Side-chain replacements in a minibinder against a bacterial DsrE family protein

The target was a bacterial DsrE family protein with this sequence: MNTETRDLVVVVTHGIDHELSSVGLVIALGGMTSGLKVSIFLTSSGVDLVRRGAADTTHVKPLEPLADMLRDFVARGGTLWACTPCVKSRGYTQENLMEGVVIAGSSVMHELIKRGAATLSF

The starting minibinder had this sequence: SGPAPVSDADQEELRRMFMIMLKYPEKMADEFEKFFRRKGFKEVDEFAREAREAAKKGPYALAAVVIKYYMKLVASQ

The predicted pose of the binder on its target:
Amino acid sequence: MNTETRDLVVVVTHGIDHELSSVGLVIALGGMTSGLKVSIFLTSSGVDLVRRGAADTTHVKPLEPLADMLRDFVARGGTLWACTPCVKSRGYTQENLMEGVVIAGSSVMHELIKRGAATLSF
Amino acid sequence: SGPAPVSDADQEELRRMFMIMLKYPEKMADEFEKFFRRKGFKEVDEFAREAREAAKKGPYALAAVVIKYYMKLVASQ
């Protein structure tokens, strides 16, 4: 049964080399720590975060490495969406993406927003 | 009457504050308090107390508190 409260959608638009991408992951993890159900919607350059191996060398101090934050988010039950047209335009398939990523259109995010989800974008 | 809505400019300001918080969490706890006061958030004193304590532990703890109260702000609109 879907919950209609306490959902947070974090939208990440920047690529692996932008500090905001890592900040977005901190906010997503912080939301889960606060007891929220958190989804990340990766769009534009944000889909590059989840190409296999792409995040492995990104480490914005004093944060945890980006790849570790992504894996932790998924391991803790977070929902990780990669925008369909953004993935397709880059030639990525599911095989190219890290474990736990769902290729999806923006409608998945809009459905949560219609149910009252809050949003923060990065 | 409830707190003022969160605008696109507010979102941009929050992004900047989250970035600065990574290095200066204790200073940014005060800036987040000012943000919530400007929005007319009724639980701002509760926020300020929790945020100050969380900031001593670091940016992750502060982020959790800010997000907790951000959700309350948004829900009040």
């Amino acid at each position: 049964m879907n919950t209609e409260t306490r959902d947070l959608v974090v939208v990440v638009t920047h690529g692996i080399d932008h500090e905001l991408s890592s900040v977005g992951l901190v906010i997503a993890l912080g939301g889960m720590t606060s007891g929220l159900k958190v989804s990340i919607f990766l769009t534009s350059s944000g889909v590059d975060l989840v190409r296999r191996g792409a995040a492995d060398t990104t480490h914005v101090k004093p944060l945890e490495p980006l790849a570790d934050m992504l894996r932790d988010f998924v391991a803790r039950g977070g929902t990780l969406w990669a925008c369909t047209p953004c993935v397709k335009s880059r030639g990525y398939t599911q095989e190219n993406l890290m474990e736990g990523v769902v290729i999806a259109g923006s409608s998945v995010m809009h459905e949560l927003i219609k149910r009252g989800a809050a949003t923060l974008s990065f | 009457s409830g707190p003022a809505p969160v605008s696109d400019a507010d979102q941009e300001e929050l992004r900047r504050m989250f970035m600065i918080m990574l290095k200066y969490p204790e200073k940014m706890a005060d800036e987040f308090e000012k943000f919530f006061r400007r929005k007319g958030f009724k639980e701002v004193d509760e926020f300020a107390r929790e945020a100050r304590e969380a900031a001593k532990k670091g940016p992750y703890a502060l982020a959790a508190v800010v997000i907790k109260y951000y959700m309350k702000l948004v829900a009040s609109q």

All structures and outcomes described here were predicted by computation, and none was measured.

In the first step, Q11N and V74I together were predicted to be neutral for binding. The binder's Gln11, in helix 1, had hydrogen-bonded to the backbone of target Thr119 and rested against Leu120, whereas the shorter Asn11 only grazed Leu120. In helix 4, Ile74 gave up the contact Val74 had made with target Ala118. The binder's Tyr70 also lost its bond to Thr119, but new nonpolar contacts elsewhere may have compensated. The starting design remained the incumbent, meaning the best design so far.

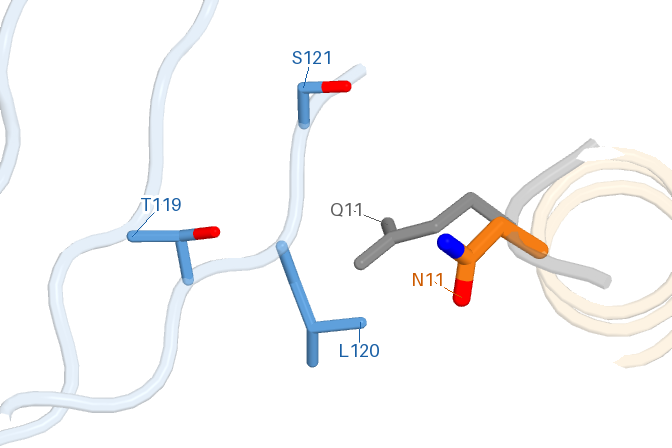
Q11N near target Thr119, Leu120 and Ser121, with the old side chain in gray, the new one in orange and target residues in blue. In every panel, a dashed line is a polar contact in that particular model; the description keeps to bonds found in a majority of the models.

For I67T, the computed verdict was neutral. Ile67, in the binder's helix 4, had lain against target Ile27, Gly30 and Gly31, and threonine reached only Gly31. A smaller side chain with similar branching apparently sufficed, but the replacement was not kept.

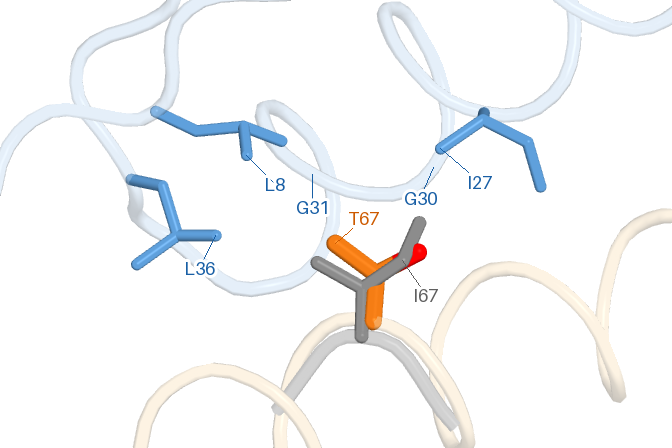
I67T beside target Ile27, Gly30 and Gly31.

The form carrying Q11I and A64L was predicted to perform far worse than the incumbent. It could not be placed reliably on the target, so its contacts were unknown. Isoleucine could not have supplied the side-chain hydrogen bond of Gln11, and leucine may have been too bulky where Ala64 had nestled against target Gly30 and Thr33. Either replacement could have been responsible.

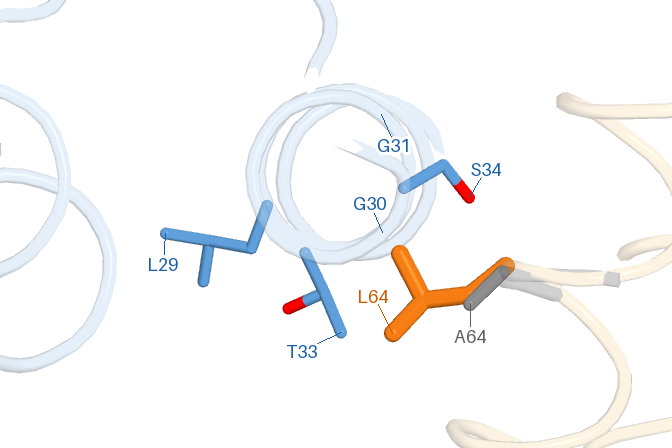
A64L laid onto the earlier design's pose, near target Gly30, Thr33 and Ser34.

With Y70F, modelled binding improved. Tyr70, in the binder's helix 4, had touched target Leu120 and hydrogen-bonded to the backbone of Thr119. Phenylalanine kept only the Leu120 contact. A hydroxyl must shed water to enter an interface, and this one's bond may not have repaid that cost. The variant became the incumbent.

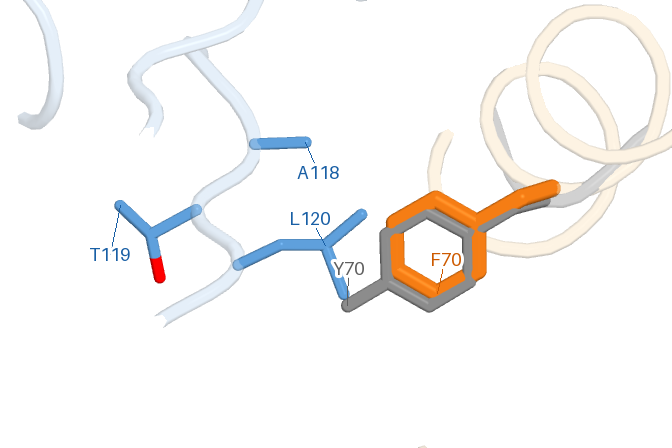
Y70F next to target Ala118, Thr119 and Leu120.

In the modelled complex, L22I was an affinity-enhancing replacement. Leu22, in the binder's helix 1, had met target Val23 and Leu63. Isoleucine retained these and added Val26 and Pro62, although the binder's Val74 parted from target Ala118. Moving the branch nearer the backbone seemed to fit this hydrophobic patch better at the same size. L22I was carried forward with Y70F.

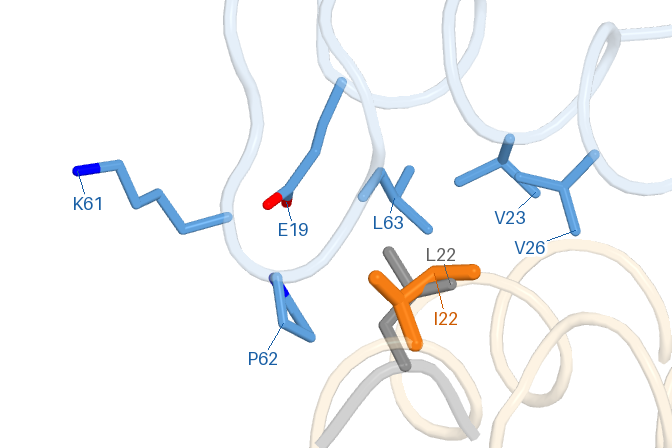
L22I among target Val23, Val26, Pro62 and Leu63.

For Q11V with A64E, the predicted outcome was a loss of affinity. In the incumbent, Gln11 bonded to the backbones of target Thr119 and Ser121, while Val11 merely brushed Leu120. Glu64 lay against target Thr33 and Ser34 without alanine's contact with Gly30. Lost hydrogen bonds, a large charged group in a tight site, or both could explain the result.

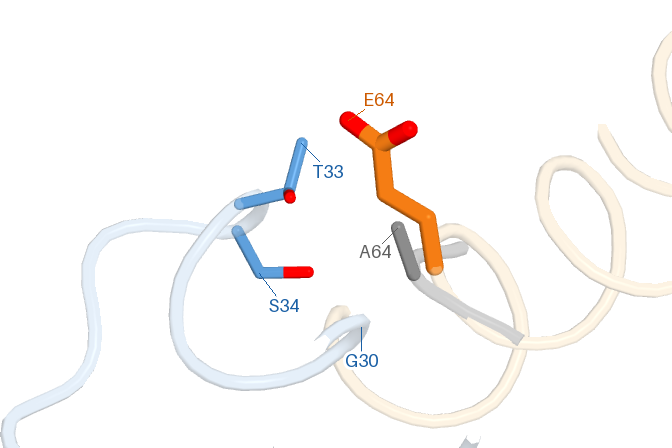
A64E beside target Gly30, Thr33 and Ser34.

Applied to the incumbent, I67N was predicted to be strongly detrimental to binding. Asparagine stayed against target Gly31 but traded nonpolar contact with Ile27 for a hydrogen bond to its backbone. Since threonine had been tolerated, reduced contact alone was an unlikely cause. Burying the more polar amide probably cost more than the new bond returned.

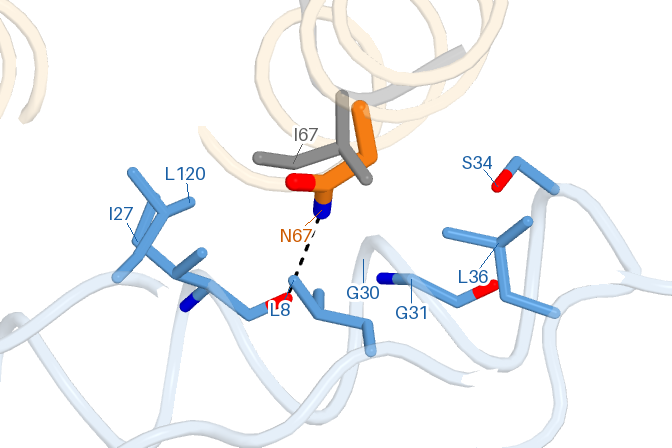
I67N near target Ile27, Gly30 and Gly31.

The computed verdict on F18Q was a loss. Phe18, in the binder's helix 1, had sat against target Ile27 and Phe122. Glutamine reached the same residues, but a polar amide was presumably a poorer partner for them than an aromatic ring. The binder's Gln11 also lost its bond to target Ser121.

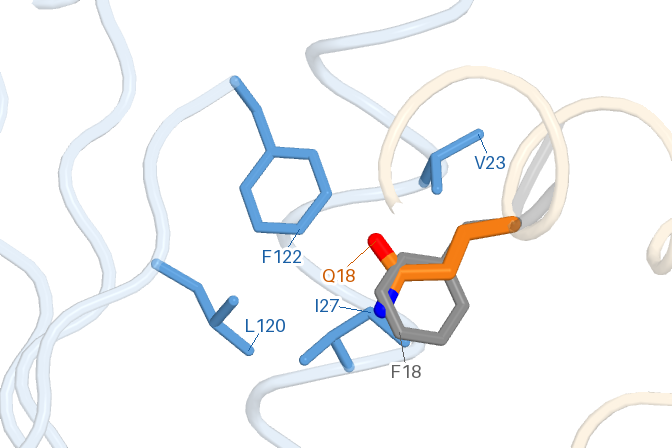
F18Q with target Ile27 and Phe122.

Against the target, the Y60L form was predicted to do worse than the incumbent. Tyr60, in the binder's helix 4, had spanned target Val26, Leu63 and Met69 and hydrogen-bonded to the backbone of Glu64. Leucine touched only Leu29, which suggested that it lacked the reach to cover this patch.

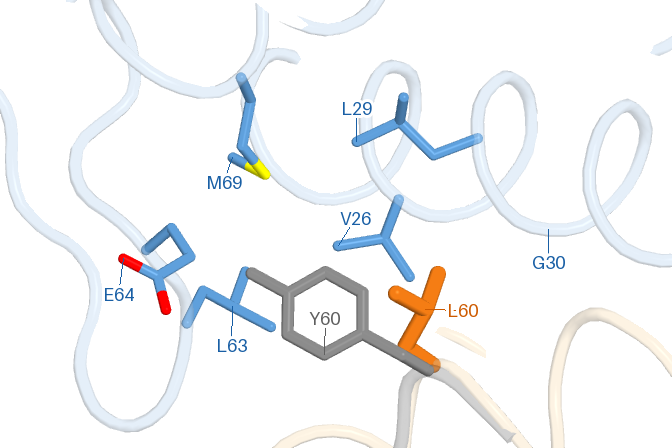
Y60L amid target Val26, Leu29, Leu63, Glu64 and Met69.

With F18V, modelled binding worsened. Valine kept the contact with target Ile27 and picked up Val23 but fell short of Phe122, and the binder's Arg15 lost its bond to the side chain of target Ser121. Taken with F18Q, this implied that position 18 needed both size and nonpolar character.

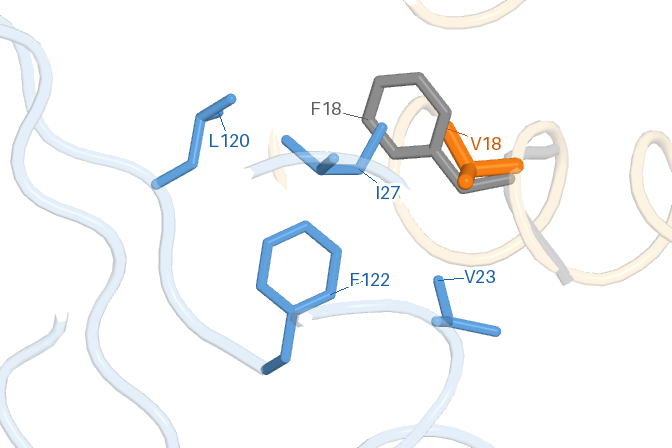
F18V near target Val23, Ile27 and Phe122.

In the predicted complex, the pair K23H and A75D was affinity-neutral. The binder's Lys23 and Ala75 had only skimmed the target. His23, in helix 1, gained a hydrogen bond to target Glu19, and Asp75, in helix 4, formed a salt bridge with target Arg6. Water competes for such partners at the rim of an interface, which may be why they brought no net gain. Neither replacement was kept.

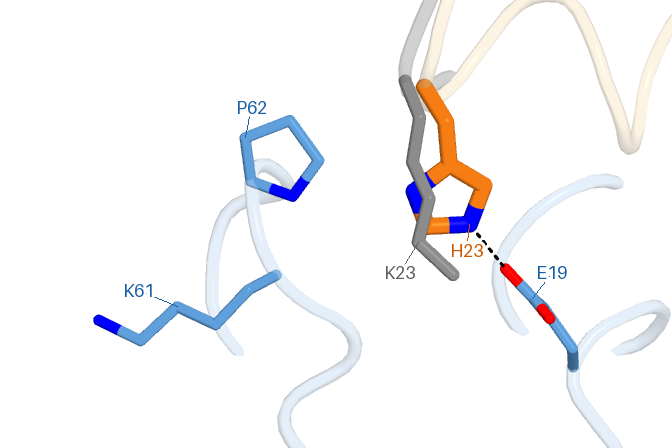
K23H near target Glu19, Lys61 and Pro62.

The step combining P59R and Y60I gave essentially no change in predicted affinity. Like leucine before it, Ile60 exchanged the tyrosine's contacts for target Leu29. However, the neighbouring Arg59 settled against target Pro62 and Leu63, where proline had made little contact, and helix 1 contacts rearranged. Arginine may have offset the missing ring, though it was never tried alone. The incumbent stood.

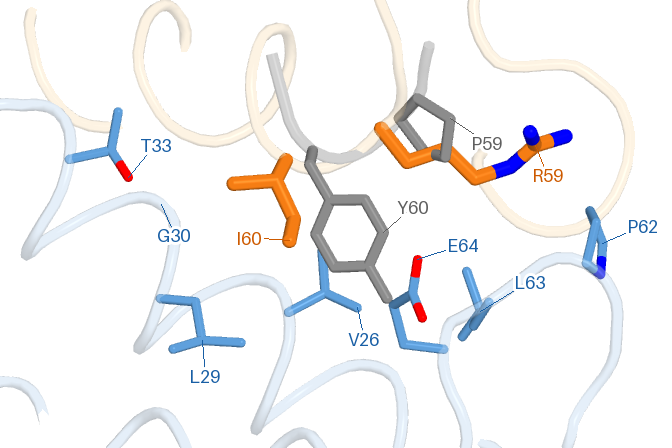
Y60I and P59R with target Val26, Leu29, Pro62 and Leu63.

On its own, R15K was predicted to be neutral for binding. In the binder's helix 1, lysine preserved arginine's contacts with target Leu20 and Phe122 but dropped the hydrogen bonds to Ser121. The long hydrocarbon stem therefore seemed to matter more than those bonds. The incumbent was unchanged.

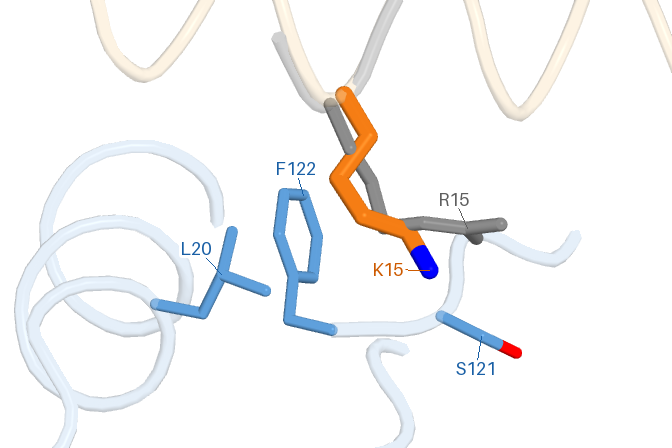
R15K beside target Leu20, Ser121 and Phe122.

For K68Q with F70H, both in helix 4, the computed verdict was a loss. Gln68, like lysine, scarcely reached target Ser34, and His70 still met Leu120, while the binder's Gln11 and Ile22 lost some contact. A more polar ring against Leu120 was a plausible cause, consistent with Y70F, but the replacements were not separated.

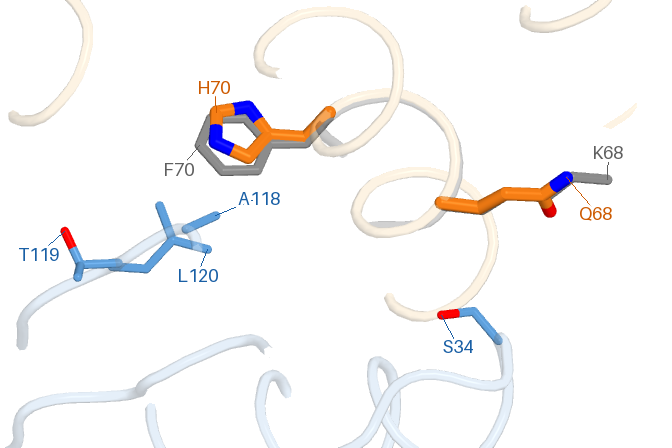
F70H and K68Q near target Ser34, Thr119 and Leu120.

The form with R15G and F70Q performed far worse than the incumbent in the prediction. No trustworthy bound arrangement emerged. Glycine removed the side chain that had lain along target Leu20 and Phe122 and may have loosened helix 1, while glutamine replaced the ring that had met target Leu120. Their shares of the damage were unknown.

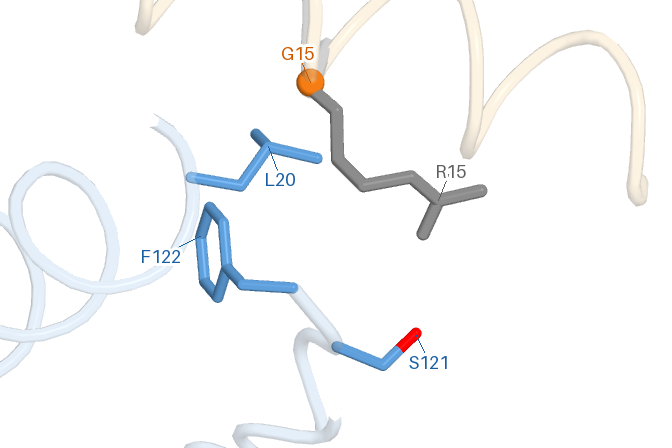
R15G laid onto the earlier design's pose, near target Leu20, Ser121 and Phe122.

When Q11K and R15K were made together, modelled binding improved. Lys11 kept glutamine's bond to the backbone of target Thr119 and its contact with Leu120, and it bonded to the Thr119 side chain in place of the Ser121 backbone. Lys15 again lay along target Leu20 and Phe122. Because R15K alone had been neutral, the gain probably came from Lys11, by itself or in concert with Lys15. Both entered the incumbent.

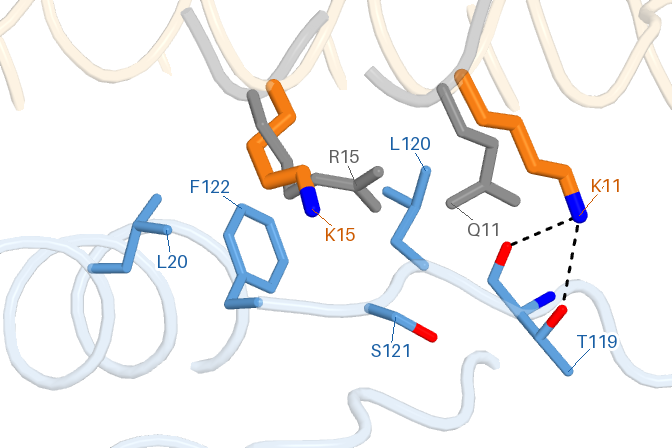
R15K and Q11K with target Leu20, Thr119, Leu120 and Phe122.

In the modelled complex, I67V was an affinity-neutral replacement. Valine held on to target Gly31 and lost Ile27, much as threonine had. Both share isoleucine's branch at the beta carbon, which asparagine lacks, so that shape may have suited the site. Ile67 stayed.

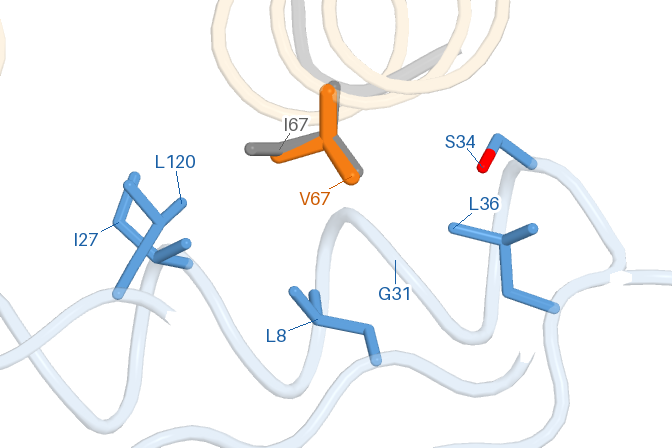
I67V near target Ile27 and Gly31.

The best design of the series carried Q11K, R15K, L22I and Y70F. It ranked far above the start, and its interface was predicted with confidence. Its sequence was: SGPAPVSDADKEELKRMFMIMIKYPEKMADEFEKFFRRKGFKEVDEFAREAREAAKKGPYALAAVVIKYFMKLVASQ

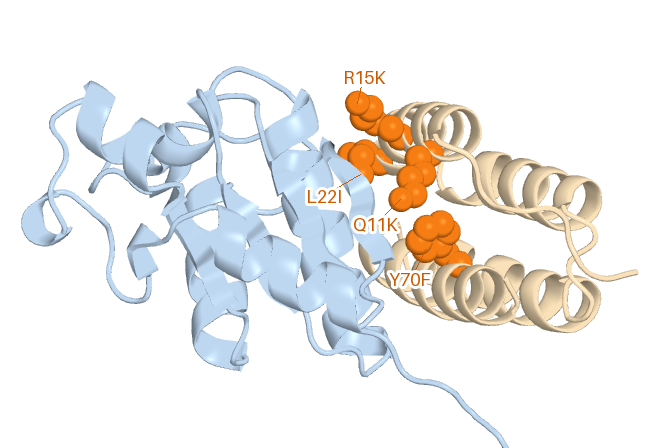
The whole final complex, with the target in pale blue, the binder in pale orange and the side chains that differ from the start as orange spheres.

Overall, the predictions favored a largely hydrophobic interface carried by the binder's helices 1 and 4. Along the target strand from Ala118 to Phe122, they favored a long hydrogen-bond donor at binder position 11, lysine or arginine at 15, and phenylalanine at 70. The best combination had lysine at both 11 and 15. Against the target helix bearing Val23, Val26 and Ile27, they favored a large nonpolar ring at binder position 18, isoleucine over leucine at 22, and tyrosine at 60, although Arg59 with Ile60 did about as well. Near target Gly30 and Gly31, binder position 67 accepted isoleucine, valine or threonine, and position 64 appeared best left as alanine, though it was varied only alongside position 11. The binder's Met19 and Met71 also touched the target but were never replaced.

The predictions disfavored amides at binder positions 18 and 67, valine at 18 and leucine at 60. With less certainty, since the replacements came in pairs, they disfavored nonpolar residues at 11, glycine at 15, bulk at 64 and polar residues at 70. Added hydrogen bonds and salt bridges did not reliably raise predicted affinity, and matching a side chain's shape and polarity to its site was the better guide.